Shaping a Minibinder Against a Bacterial Toxin

The surface our binder covers belongs to a toxin from candidate-phyla bacteria. It spans several strands, their neighbouring loops and parts of the helices, mixing greasy patches with positively charged side chains. Nobody has measured binding here: every structure and outcome is a computed prediction.

The target's sequence, possibly one domain of the toxin: MAFSIKFNEEKNQLLKATRRVSFEDVLEALKKKNLLADIAHPSQKHPRQQLYVVRIKDYAYAVPYITDTKKQEIFLKTIYPSRILTKIYLKGGNNEKNK

The starting binder, 88 residues long: MAERARRRLRRLIRRVPNPRLRRRLMRRLRRMTDEQVLLAYDIFVYGFAFDLFEDDEDGMFLFSFFFGGDDEEDEEDFEEFRRVVRAQ

Computed backbone of the complex, before any changes:
């Protein structure tokens, strides 16, 4: 039922400095129901590795994570800004032509 | 859109010289859902992921997520795939 979300703080600082986004932004997005998708690992051998797609400031980010069911923890790995998923989930239709 | 993404990923994978890696990448691509394909396409074709690949940890993790094998060869496979991507 309840789970705790963990992440590496050194990585968090790197993300803030290089991508202007943080794991705290992800937590806020999850609280505010800005979860756009929860993508399964392509391999059935890794059912505990999945990927959130979240909306932060009108942009879509892919957030890979690992679940540890024994510790009841979710570990966030990184935050990737996705132009394609932003186009699909947030801007709708064919705002971007064939690229 | 997903079909166009699959075609472009197949084109990229065909340029991989190692036939064992090329076959694994194609197998993984065939098993991906449309959402997985679109994200993989974004990461590996459009180039913002190259800055993430320069931070090797993110690039290798994302490569392993979408295309990884049984772990032993992933570093070499990632480097070979990265060379192909950068040659575009």
């Amino acid at each position: 039922m309840a789970f705790s979300i963990k992440f590496n703080e050194e990585k968090n600082q790197l993300l803030k400095a290089t991508r202007r986004v943080s794991f705290e932004d992800v937590l806020e997005a999850l609280k505010k129901k800005n979860l756009l998708a929860d993508i399964a690992h392509p391999s059935q051998k890794h059912p505990r590795q999945q990927l959130y797609v979240v909306r932060i400031k009108d942009y879509a980010y892919a957030v890979p994570y690992i679940t540890d069911t024994k510790k009841q923890e979710i570990f966030l790995k990184t935050i990737y800004p996705s132009r394609i998923l932003t186009k699909i989930y947030l801007k709708g239709g064919n705002n971007e032509k064939n690229k | 859109m997903a079909e166009r993404a699959r075609r472009r990923l197949r084109r990229l994978i065909r340029r991989v010289p190692n036939p064992r890696l090329r076959r694994r990448l194609m197998r993984r691509l065939r098993r991906m859902t449309d959402e997985q394909v679109l994200l993989a396409y974004d990461i590996f074709v459009y180039g913002f992921a190259f800055d993430l690949f320069e931070d090797d940890e993110d690039g290798m993790f994302l490569f392993s997520f979408f295309f990884g094998g049984d772990d032993e060869e992933d570093e070499e496979d990632f480097e070979e795939f990265r060379r192909v991507v950068r040659a575009q």

The binder meets the target mainly through its third and fourth helices. Each candidate is built from, and compared with, the best so far, which we call the working design.

Is the F61M, D70N candidate predicted to bind less well than the working design? Yes, far less well. In the binder's fourth helix, Phe61 rests on target Pro64 and Lys77, while Asp70, in a loop, grazes target Lys45. The candidate trades a ring for a flexible chain and removes a charge, but it has no reliable placement, so we cannot tell which matters.

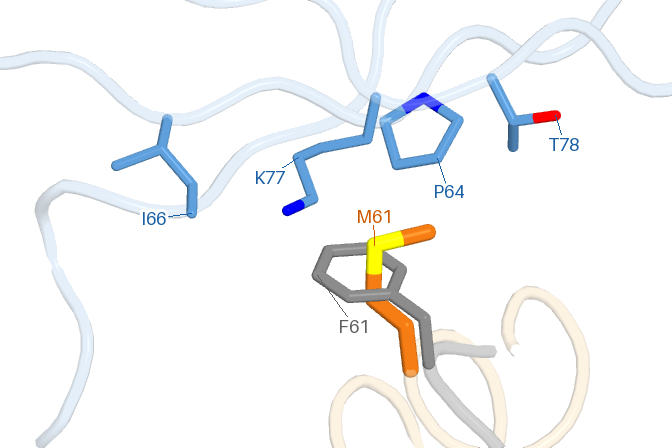
F61M beside target Pro64 and Lys77, with the old side chain gray, the new one orange and target residues blue. The close-ups each come from a single predicted structure, whose polar contacts are dashed; the description keeps to bonds found in a majority of the models.

How is predicted binding affected by Y46H, F48L and F61W? It isn't, really. The larger Trp61 adds target Gln49 and Ile66 to its neighbours, but His46, in the third helix, gives up packing on target Ile84 and only brushes Arg83. Binder loop position 48 makes no lasting contact either way. Gains and losses may cancel, and we keep the starting design.

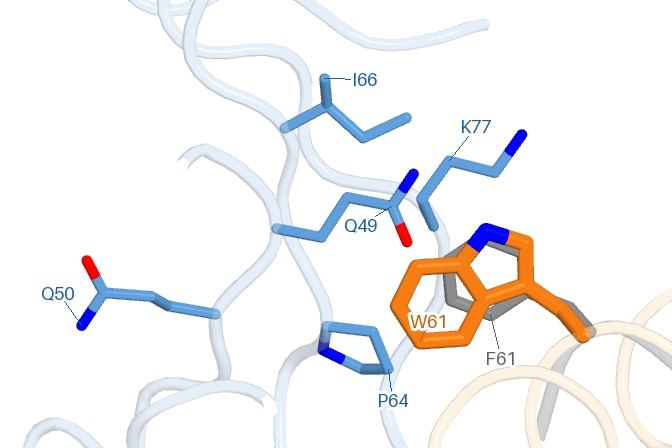
F61W with target Gln49, Pro64, Ile66 and Lys77.

Say we engineer D42E into the binder: a predicted gain, a loss, or no real change? No real change. From the third helix, Asp42 hydrogen-bonds to target Tyr80 and Ser82 and to the backbone of Arg83 and Ile84, at the start of a helix, where an acid is well suited. Glutamate, one carbon longer, keeps those partners. Small gains and losses appear elsewhere, and we do not adopt it here.

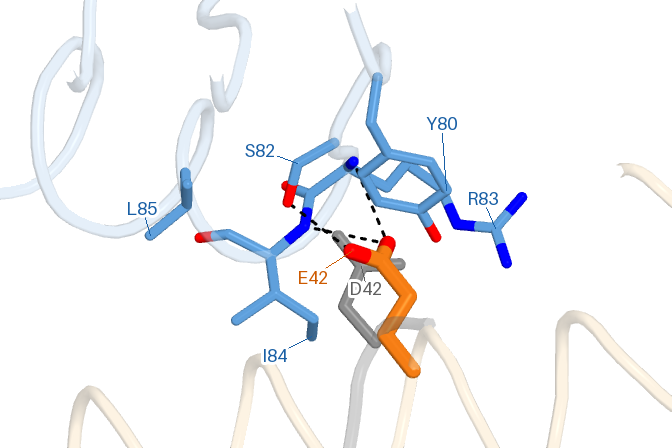
D42E with target Tyr80, Ser82, Arg83 and Ile84.

Plainly, do Q36H, I43V and F48L help or harm predicted binding? They harm it. In the binder's third helix, Gln36 hydrogen-bonds to the backbone of target Ala40 and lies against Ile39 and Pro42, while Ile43 leans on target Tyr80. The candidate's position is uncertain, so contacts cannot explain the loss.

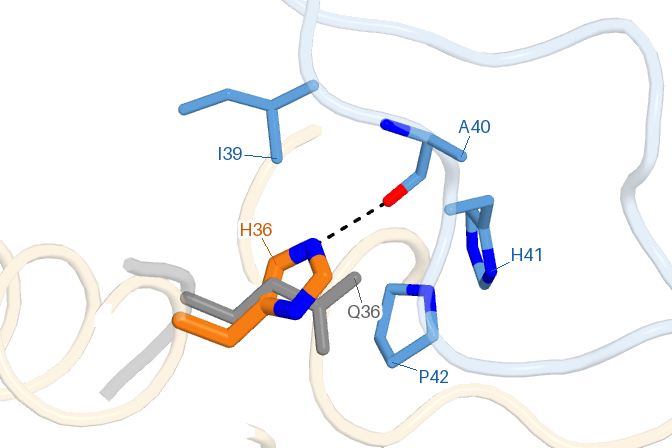
Q36H with target Ile39, Ala40 and Pro42.

Should we expect E35M, A49P and F61W to bind less well than the working design? No, the prediction improves. Binder Glu35, in the third helix, hydrogen-bonds to target Tyr89; methionine instead packs against Tyr89 and Ile39, a plausible match for that greasy patch. Pro49 makes no steady contact from its loop, and Trp61 retains target Pro64 and Lys77. No single mutation can claim the credit, and all three go forward.

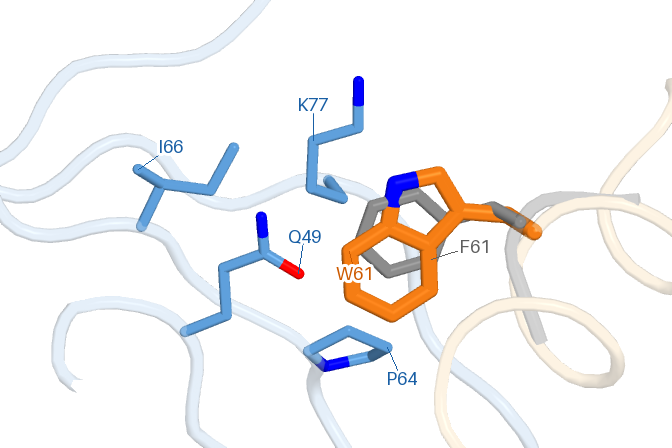
F61W with target Pro64 and Lys77.

What does D42Y do to predicted binding? It weakens it greatly, leaving no trustworthy complex. Binder Asp42 bonds to target Ser82 and the Arg83 backbone, and a bulky, neutral ring is probably a poor substitute for its carboxylate.

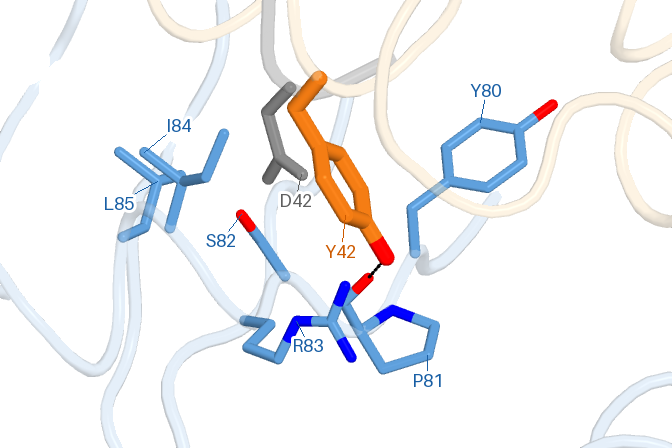
D42Y with target Tyr80, Ser82, Arg83 and Ile84.

Suppose we introduce D58N, F65M and D70K: does the model see a gain, a loss, or neither? A large loss. In the binder's fourth helix, Asp58 forms salt bridges with target Lys11 and Arg19, and Phe65 nestles among target His41, Pro42, Gln49, Gln50 and Leu51. Binder Asp70 now pairs with target Lys45. Removing one charge, reversing another and losing the ring could each hurt, and no dependable structure emerges to separate them.

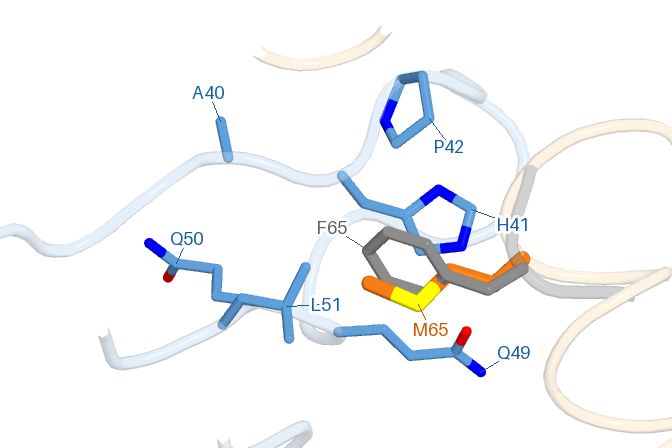
F65M with target His41, Pro42, Gln49, Gln50 and Leu51.

Are Q36H, I43V and Y46H predicted to help or harm? Neither, really. His36 preserves the bond to the target's Ala40 backbone and adds Ile39, and Val43 still reaches target Tyr80. His46 gains a hydrogen bond to target Arg83 but loses Ile84. Much the same surface stays covered, and the working design stands.

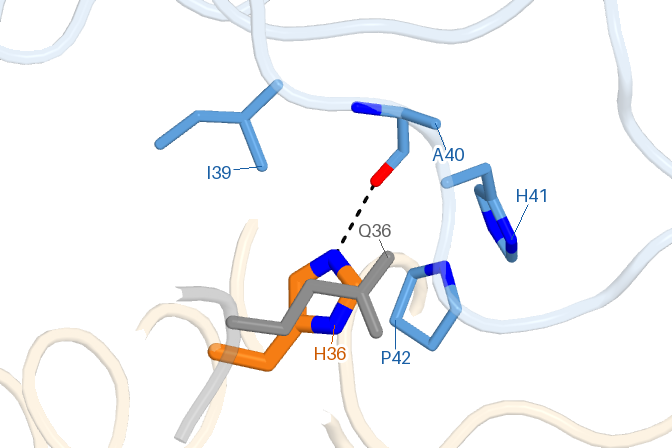
Q36H with target Ile39, Ala40 and Pro42.

Does L38F bind less well than the working design in the model? Yes, less well. Leu38, in the binder's third helix, only skims target Ile84 and Ile88, whereas phenylalanine presses on both and on Leu85. Meanwhile binder Leu39 loses target Ala62. Perhaps the ring displaces its neighbours; more contact need not mean a better fit.

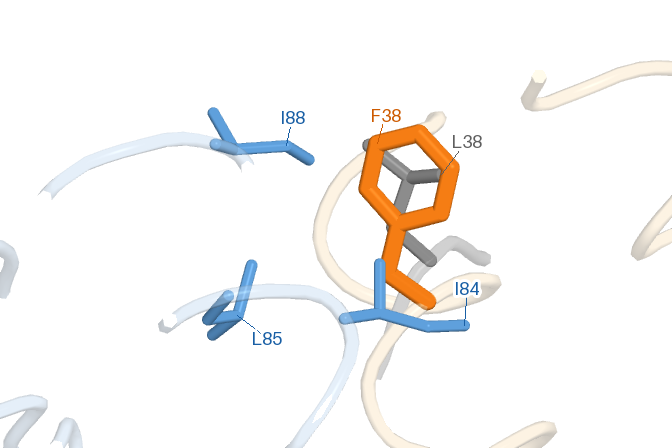
L38F with target Ile84, Leu85 and Ile88.

How do I43F and D56S affect predicted binding? Negatively. Phe43 keeps target Tyr80 and reaches Ala62, but binder Leu39 loses Ala62, and binder Asp42 loses its bond to the target's Arg83 backbone. Loop position 56 of the binder has no steady partner before or after. Crowding by the ring is plausible, though untested alone.

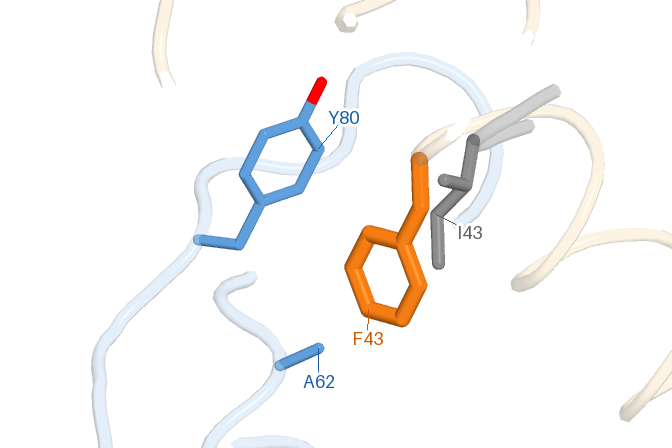
I43F with target Ala62 and Tyr80.

Say we build in D42M, D58Y and L62A: a computed gain, a loss, or no real change? A large loss, with no convincing docked arrangement. Two binder acids disappear, one bonded to target Ser82 and one to Lys11 and Arg19, while Leu62 in the binder's fourth helix has only a faint contact with target Pro64 to lose. The acids are the likelier cause.

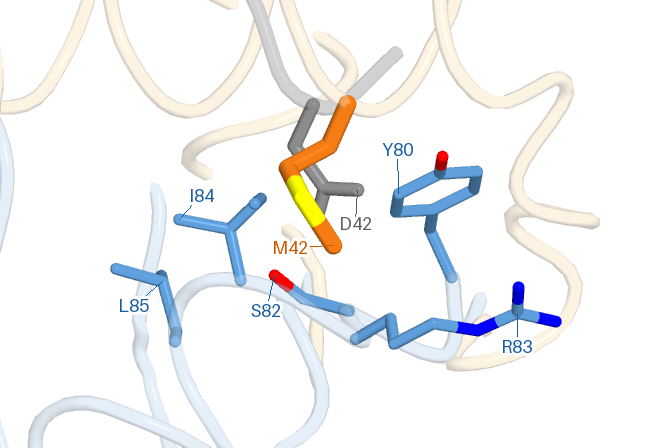
D42M, laid onto the earlier design's pose, with target Tyr80, Ser82, Arg83 and Ile84.

Put simply, does D42L help or harm the binder in the prediction? It harms it badly, and the binder cannot be placed with confidence. Leucine is near aspartate in shape but cannot accept hydrogen bonds from target Ser82 or the Arg83 backbone. That suggests tyrosine's trouble was more than bulk: this site seems to need the acid.

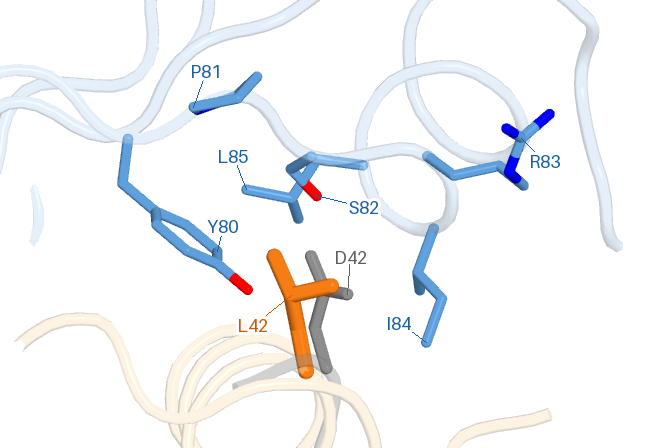
D42L with target Ser82, Arg83 and Ile84.

Is the Q36H, D42E candidate expected to bind less well than the working design? No, better. His36 keeps glutamine's contacts with target Ala40 and Pro42. Glu42 retains aspartate's hydrogen bonds and adds bonds to target Tyr80 and the Ile84 backbone. That looks helpful, yet D42E alone was neutral in the starting design, so the pairing or the new background may matter. Both are carried forward.

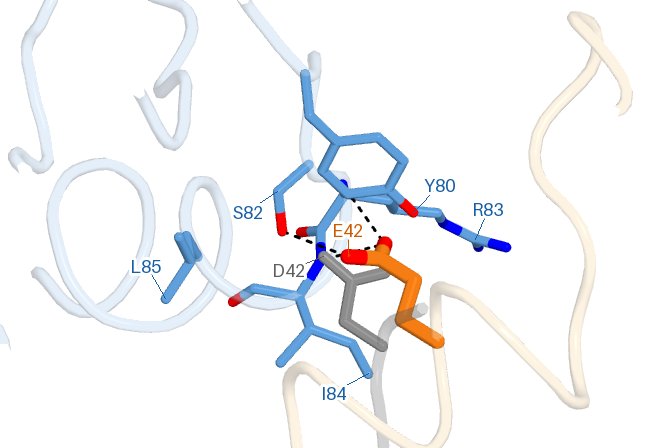
D42E with target Tyr80, Ser82, Arg83 and Ile84.

How does predicted binding respond to M35K, F48W and F50E? It falls sharply, and no reliable complex forms in the model. Binder Met35 sits against target Ile39, Ile88 and Tyr89, an unwelcoming place for lysine's charge. Binder Phe48 just brushes target Tyr80 and Arg83, and Phe50 has no steady partner, but changing them could reshape their loop. The blame stays shared.

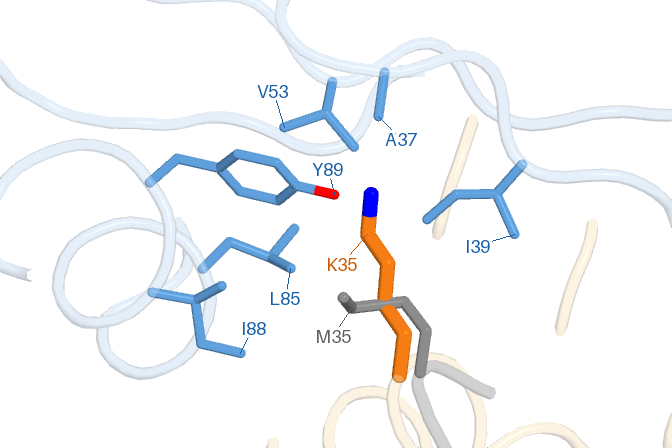
M35K, laid onto the earlier design's pose, with target Ile39, Ile88 and Tyr89.

Suppose we make H36Y and F65T: is the forecast a gain, a loss, or little change? A large loss. Tyr36 lies against target Ile39, His41 and Pro42 but lacks histidine's bond to the Ala40 backbone. Thr65 keeps the main-chain bond to target His41 and adds a bond to Gln49, yet forfeits all of phenylalanine's packing. Either loss could be responsible.

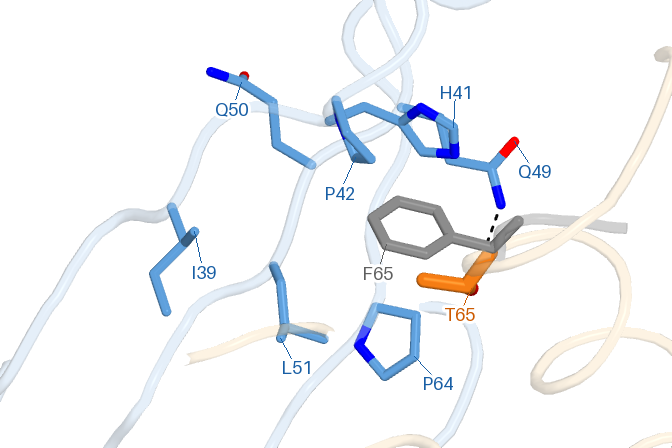
F65T with target His41, Pro42, Gln49, Gln50 and Leu51.

Plainly, is F48L predicted to help or harm? It helps. Where phenylalanine grazes target Tyr80 and Arg83, leucine settles on Tyr80. Binder Tyr46, Pro49 and Leu62 gain contacts with target Arg83, Pro81 and Tyr80 respectively, although binder Glu42 lets go of Tyr80 and Trp61 of Ile66. The smaller side chain may let the loop sit closer. It brought no gain in earlier combinations, so context probably counts. We keep it.

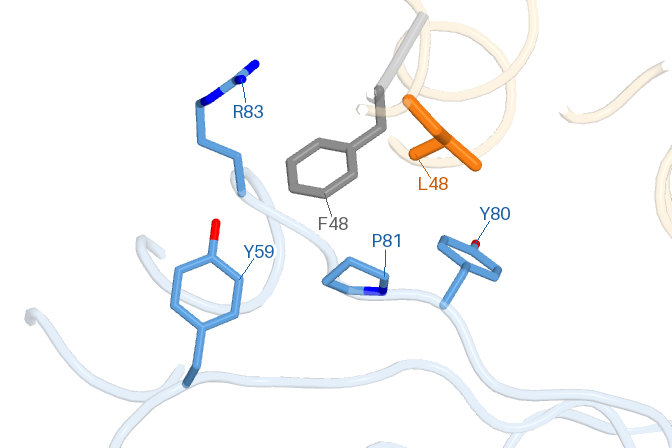
F48L with target Tyr80, Pro81 and Arg83.

That candidate is the overall best. It carries E35M, Q36H, D42E, F48L, A49P and F61W, has a confidently modelled interface, and is predicted to bind far better than the start.

Its sequence: MAERARRRLRRLIRRVPNPRLRRRLMRRLRRMTDMHVLLAYEIFVYGLPFDLFEDDEDGMWLFSFFFGGDDEEDEEDFEEFRRVVRAQ

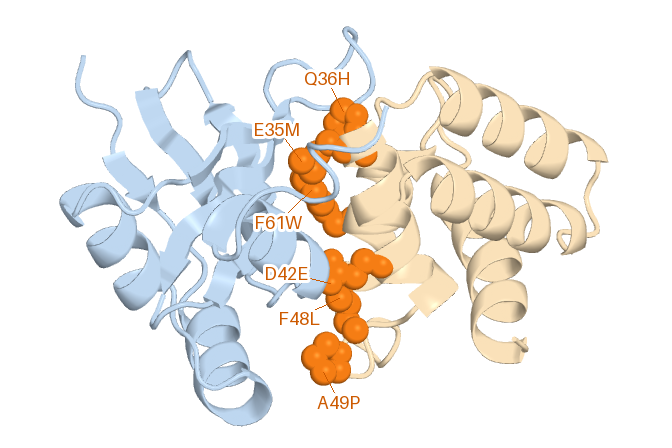
The final complex, with the target pale blue, the binder pale orange and side chains that differ from the start as orange spheres.

So what does this target want? Most clearly, the predictions favor an acid at binder position 42, facing target Ser82 and the backbone of Arg83 and Ile84. They favor leucine at binder position 48 in the final setting, joining Ile43 and Leu62 around target Tyr80.

With less certainty, since these positions changed only in combination, they favor methionine at binder position 35 for the target's Ile39, Ile88 and Tyr89 patch, a hydrogen-bonding histidine or glutamine at 36, acids at 58 and 70 opposite the target's positive charges, an aromatic ring at 61, and phenylalanine at 65. They argue against tyrosine or greasy side chains at 42, phenylalanine at 38 and probably 43, and perhaps a positive charge at 35.